Editing a minibinder against a Chloroflexota protein

The target is a pyridoxamine 5'-phosphate oxidase N-terminal domain-containing protein from unclassified Chloroflexota.

Target sequence: MSQVDRPSMPPGYGLKPPSEGHGLLSWDFLRTRMEEAHNYWLVTTSANGLPHAAPVWGLWHRDAFYFSTDPSSRKGRNIALGRQVVVHLESGDEVAIVEGRPERVQENELLDQLDALYFRKYAFHLKGTPTYRVLPAKAFAWLEADFTGSATRWRLRA

Starting binder: NKEDEKYYEKLKETLKKYGKEVGITDEQAKEYAKEILKNAIEAKKKFGKTKSAKESVKHFIRMKYY

Structure prediction before any mutation:
């Protein structure tokens, strides 16, 4: 069951009730920005707990994020550990953040669809390298100009 | 054609330049440049344009090594 509310913050942040300010941002706010972005930041964690961040190309498709990487890359090795990752946009002014566990995409028909979308978006083929799906477990969005009146958290899965 | 050959040579140079830190050999640079060129030729056919050698190579290295 999905829940939409304000993020948890210390009381001094002054978060407004969900109905005040801009209000809670819609899923469409998140979706359009995730769809339209050219570059994304992917944050992964190594076996020793160290963070790694790299820009990636990717697709937002049917409420999930898709990207590809070589399994021997730093992010590929980190993903193999089975831990949660973070995907977020470049902007600190219109913020979108998605957290979830990546899963290898193995369905050939889906891979063909993703490759066509990816080639249209980037002029590069996605196929030939493993493709991963991040289904959101949590997501966050806000507007820097009105953080307390816009900050939104989606809790989509445990 | 001549444009594609020029782009290929630029790809190889760019791969050698930015690939040093990740250990890309001259032979790998040739193979990677062929792969990137294939995408670029197809993209020009479908969209009338392709990405610069620098952007293409940086993406390729990030996808492959980082």

Every structure and outcome here is a computer prediction, and none has been measured in the lab.

1. Does E55R strengthen, weaken or preserve binding? It weakens it, by this prediction. The binder's E55, in helix 3, has no steady target contact, and the arginine variant cannot be placed reliably on the target. The charge reversal may matter, but the contacts offer no explanation. The starting design remains the baseline.

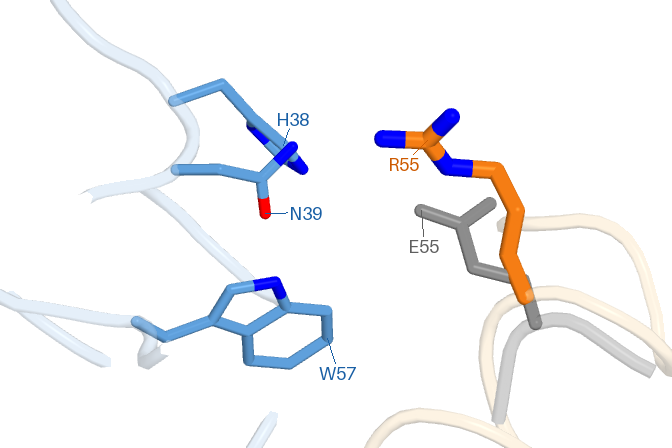
E55R near target H38, N39 and W57, with the old side chain gray, the new one orange and target residues blue. Each close-up shows one of several predicted models, with close polar atoms joined by dashes; the text follows the consensus of the predictions, so the two can differ.

2. True or false: A43V binds less tightly than the baseline? True, it is predicted to bind less tightly. A43, in the binder's helix 2, nestles against target F119 and A123, while the valine design has no dependable docking position. A branched side chain probably needs more room than this spot offers.

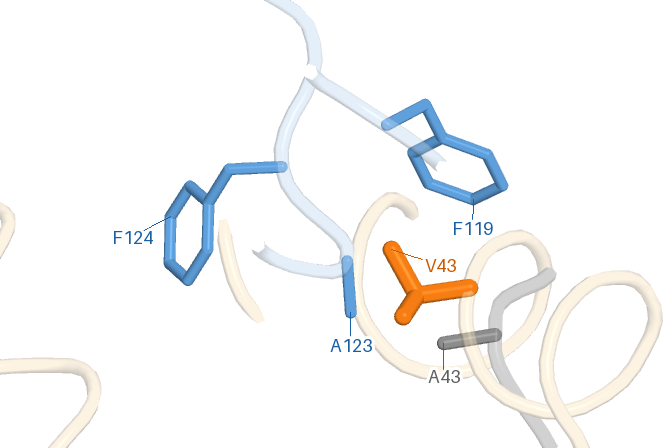
A43V overlaid on the earlier design's pose, with target F119, A123 and F124.

3. Does F47N reduce affinity? Yes, in the model it does. F47, further along helix 2, rests against target F119 and R120. With asparagine, the binder's placement becomes uncertain. A small polar amide is likely a poor substitute for a ring that can cover both an aromatic neighbor and an arginine's long stem.

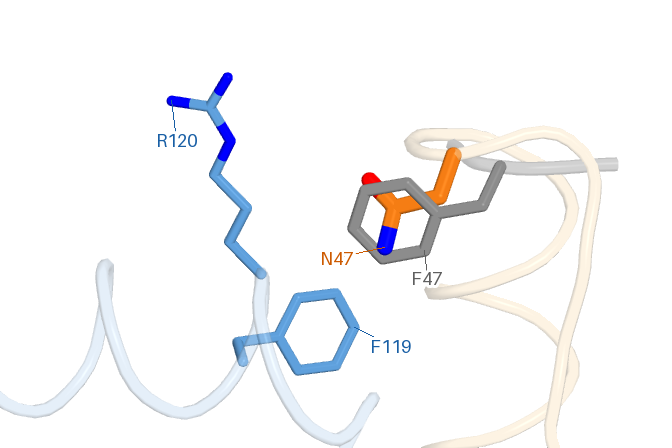
F47N beside target F119 and R120.

4. Is K64D a gain, a loss or neutral for binding? A large predicted loss. The binder's K64, in helix 3, forms a salt bridge with target D70, and the variant yields no trustworthy complex. Aspartate would put one negative charge beside another, plausibly turning attraction into repulsion.

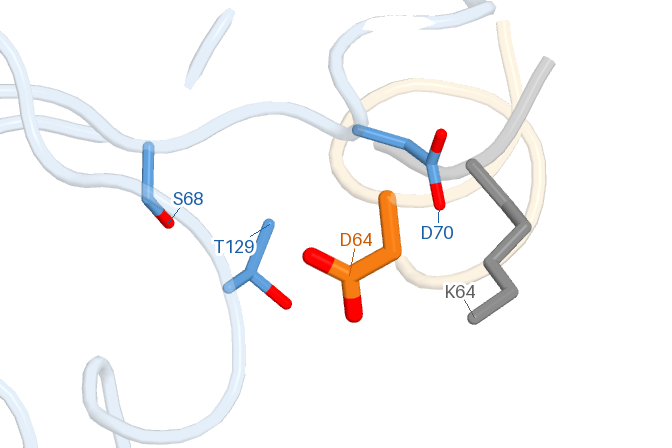
K64D overlaid on the earlier design's pose, with target S68, D70 and T129.

5. What is the best estimate for E42Y: stronger, weaker or unchanged binding? Weaker, by this estimate. E42, in helix 2, touches target F119 and H125 and hydrogen-bonds to the histidine. The tyrosine design finds no convincing arrangement on the target. Either the added bulk or the missing negative charge could be responsible.

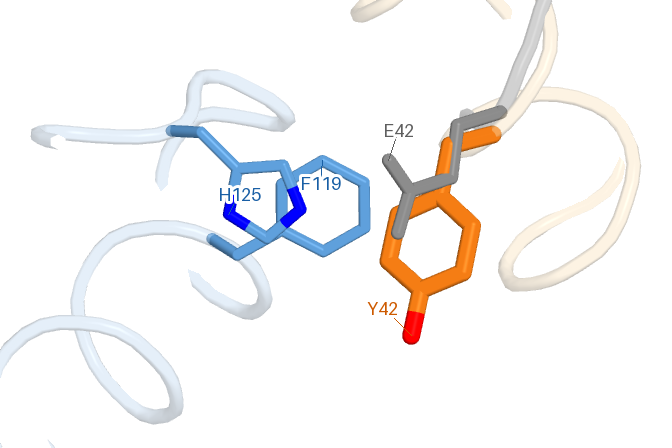
E42Y beside target F119 and H125.

6. Is it true that E42Q binds less tightly than the baseline? True, according to the prediction. Glutamine is nearly the same shape as glutamate and can still hydrogen-bond, yet this complex is uncertain too. Bulk alone therefore seems an unlikely explanation, and the pairing with target H125 may depend on the charge.

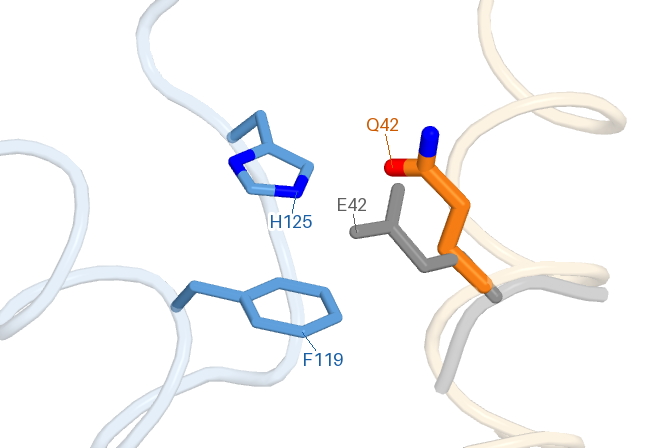
E42Q beside target F119 and H125.

7. Does H59Q lower the binder's affinity? Yes, the computed affinity falls. H59, in helix 3, lies against target W57 and F124, whereas the glutamine variant has no reliable placement. Glutamine is also polar, but it lacks the flat ring that probably suits these aromatic neighbors.

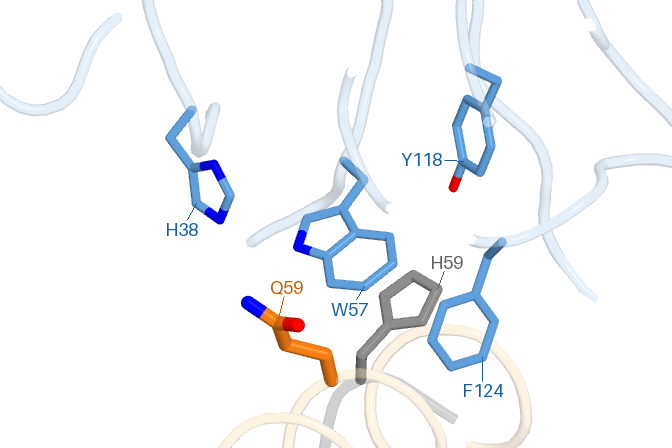
H59Q among target H38, W57, Y118 and F124.

8. Does M63R count as a gain, a loss or neutral? A large predicted gain. M63, in helix 3, touches target T69 and T129, and its backbone hydrogen-bonds to T69 and D70. Arginine keeps those bonds and the T69 contact, lets go of T129, and adds hydrogen bonds to S68 and the backbone of H125 and L126. Its tip is rich in hydrogen-bond donors, which likely satisfy oxygens that methionine cannot. The binder's F47 also reaches target A123. This design becomes the baseline.

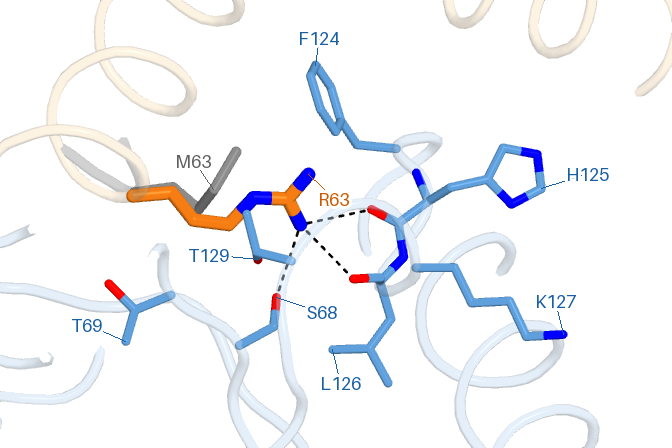
M63R with target S68, T69, F124, H125, L126, K127 and T129.

9. Would K51E strengthen, weaken or preserve binding? The prediction is that it weakens it. K51, in the loop before helix 3, leans on target W57 and Y122. Glutamate only grazes these, along with H38 and A123. Elsewhere, the binder's F47 leaves A123, and R63 loses its bond to L126 while touching T129. Aromatic faces tend to favor a long, positive side chain, which may explain the loss.

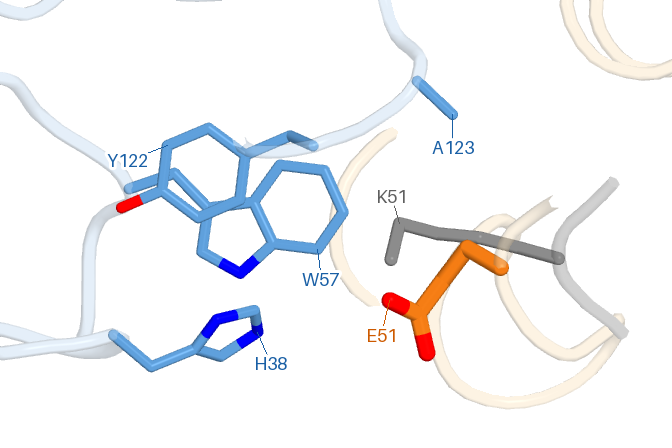
K51E near target H38, W57, Y122 and A123.

10. True or false: R62Y binds less tightly than the baseline? True, it is modelled to bind far less tightly. At this helix 3 position, tyrosine keeps arginine's contact with target P55 and its backbone hydrogen bond to K75. However, the binder's R63 loses its close fit against T69 and its bond to L126, and F47 loses A123. The rigid ring may unsettle the surrounding interface.

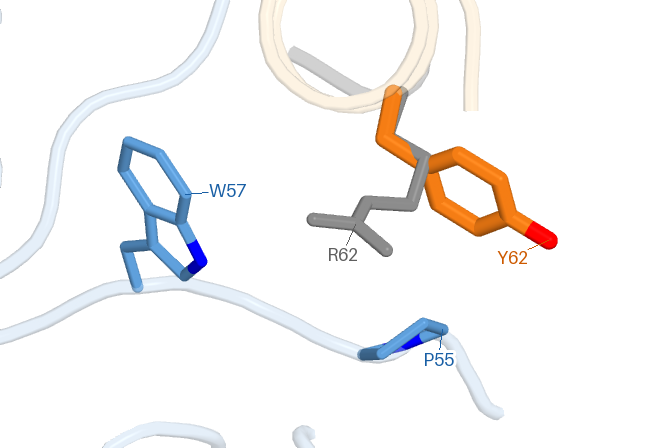
R62Y beside target P55 and W57.

11. Does Y65K reduce affinity? Yes, it is expected to. Y65, at the end of helix 3, makes a backbone-to-backbone hydrogen bond with target R74, while lysine merely brushes S73 and R74. The binder's R63 shifts its contacts from T69 toward L126, K127 and T129. Another positive charge near target R74 and K75 may displace the binder's tail.

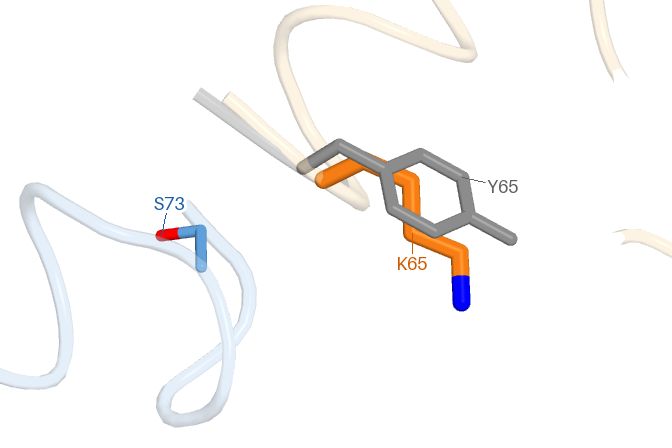
Y65K beside target S73.

12. Gain, loss or neutral: which describes R62F? A predicted loss, though milder than with tyrosine. The contacts with target P55 and K75 again survive. The binder's R63 gives up its bond to S68 and its fit against T69, bonding instead to T129 and the K127 backbone. Both rings disturb this neighbor, suggesting that arginine's flexibility or charge matters at position 62.

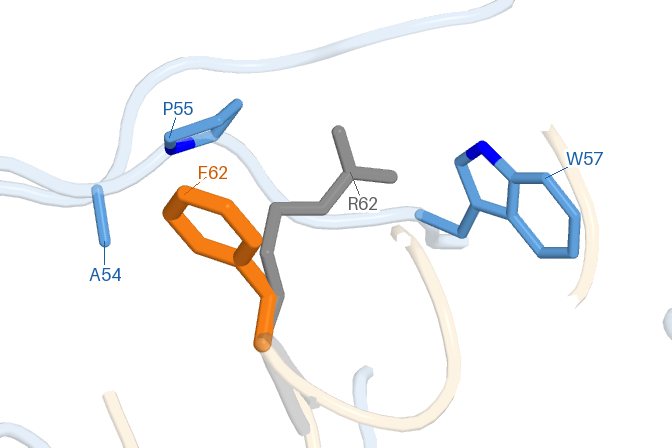
R62F beside target A54, P55 and W57.

13. Is binding with N39M stronger, weaker or the same? Stronger, by this estimate. The binder's N39, in helix 2, touches target F124 and hydrogen-bonds to the H125 backbone. Methionine gives up that bond and lies against both residues. The binder's F60 and R63 now meet F124 too, although F47 loses A123. Fuller burial of the F124 ring probably outweighs the lost bond. This design is the new baseline.

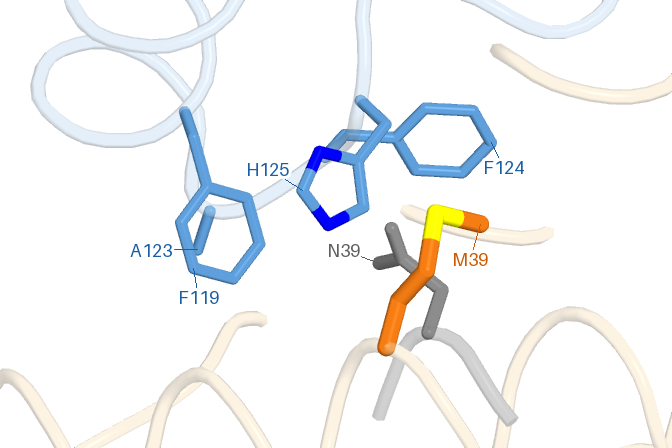
N39M with target F119, A123, F124 and H125.

14. Is it true that A40F binds less tightly than the baseline? False; predicted binding is roughly equal. Neither alanine nor phenylalanine at this helix 2 position makes steady contact with the target, so the extra hydrophobic surface apparently goes unused. The edit is not kept.

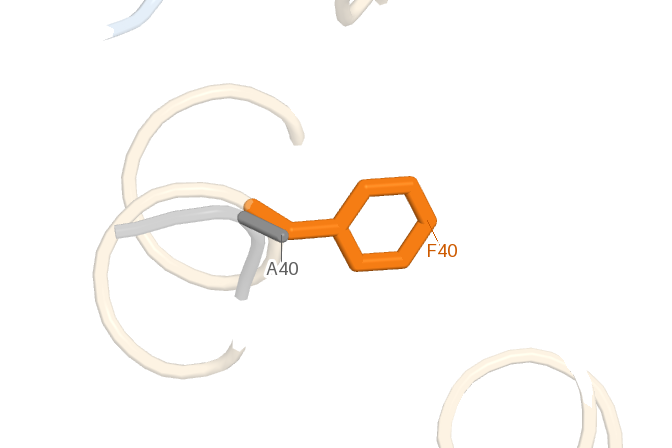
A40F, with no target residue close enough to draw.

15. Does K45E lower affinity? No, the model leaves it about as it is. Position 45, also in helix 2, has no lasting target contact before or after the edit, which probably explains why reversing its charge matters so little. The baseline keeps its lysine.

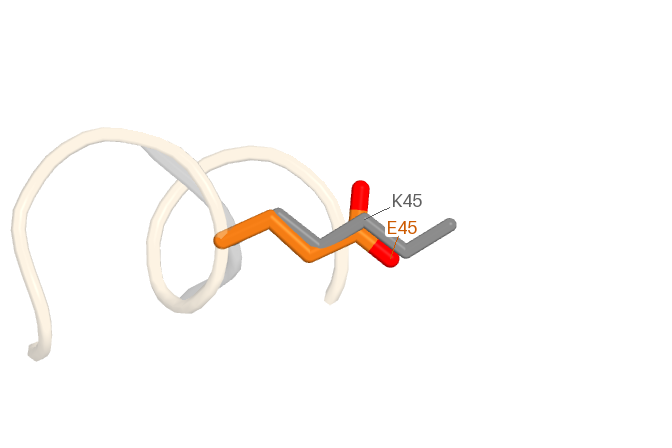
K45E, with no target residue near enough to show.

16. Is V57A a gain, a loss or neutral? A predicted gain. Neither side chain at the binder's position 57 steadily touches the target, so the contacts do not account for it. Alanine favors helices more than valine does and might help helix 3 hold its shape. The edit joins the baseline.

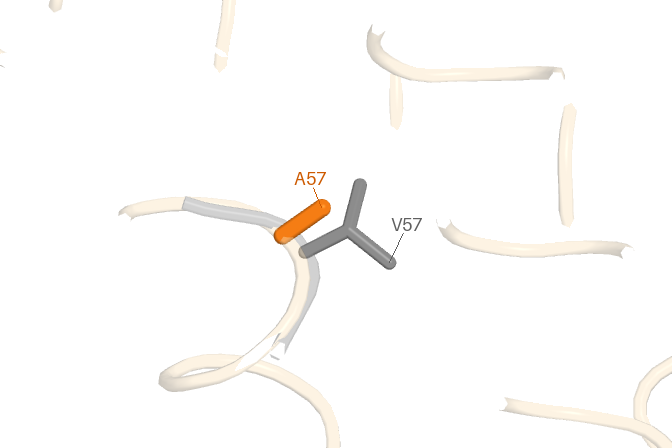
V57A, with no target residue within drawing distance.

17. Does E42R strengthen, weaken or preserve binding? It weakens it, by this prediction. Like glutamate, arginine touches target F119 and hydrogen-bonds to H125, so the contacts alone do not explain the drop. Tyrosine, glutamine and arginine all remove a negative charge, which suggests that the charge itself matters. E42 stays.

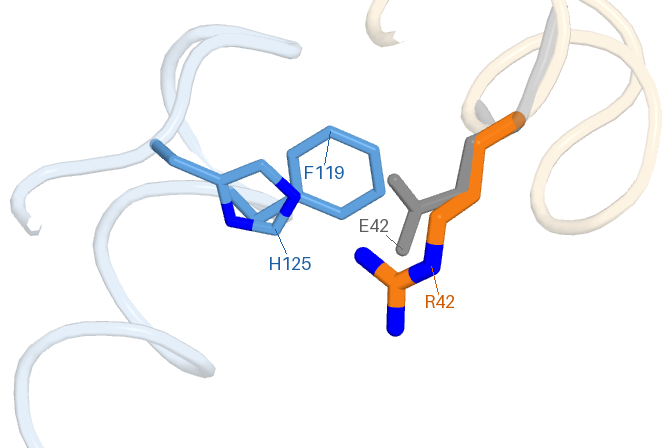
E42R beside target F119 and H125.

The best design carries N39M/V57A/M63R. It is predicted to bind far better than the starting design, with a confidently modelled interface.

Final binder: NKEDEKYYEKLKETLKKYGKEVGITDEQAKEYAKEILKMAIEAKKKFGKTKSAKESAKHFIRRKYY

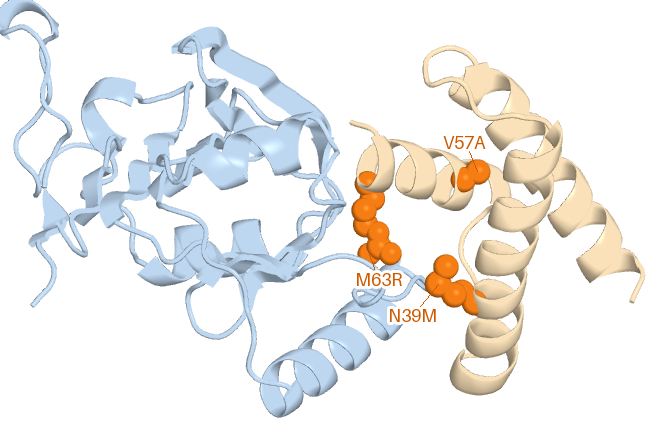
The final complex, with the target pale blue, the binder pale orange and the side chains that differ from the start as orange spheres.

So what does this target want? The predictions favor close, largely nonpolar cover for its F119 to H125 stretch. On the binder, that means methionine at 39, a small alanine at 43 and an aromatic ring at 47, with H59 and F60 meeting target F124. A negative E42 appears to suit target H125, and a long, positive K51 suits Y122. The binder's E55, without a steady partner at the start, ends up hydrogen-bonded to target H38 and resting against W57.

At the end of helix 3, the predictions favor polar partners. Arginine at 63 brings the largest gain, reaching target S68 and the backbone of H125 and L126, while K64 pairs with target D70. Arginine is preferred at 62 and tyrosine at 65, and alanine at 57 seems to help indirectly.

The models argue against acids at binder positions 51 and 64, aromatic rings at 62, valine at 43, amides at 47 and 59, added positive charge at 55 and 65, and removing the charge at 42. The edits at 40 and 45, which lack steady target contact, make little predicted difference.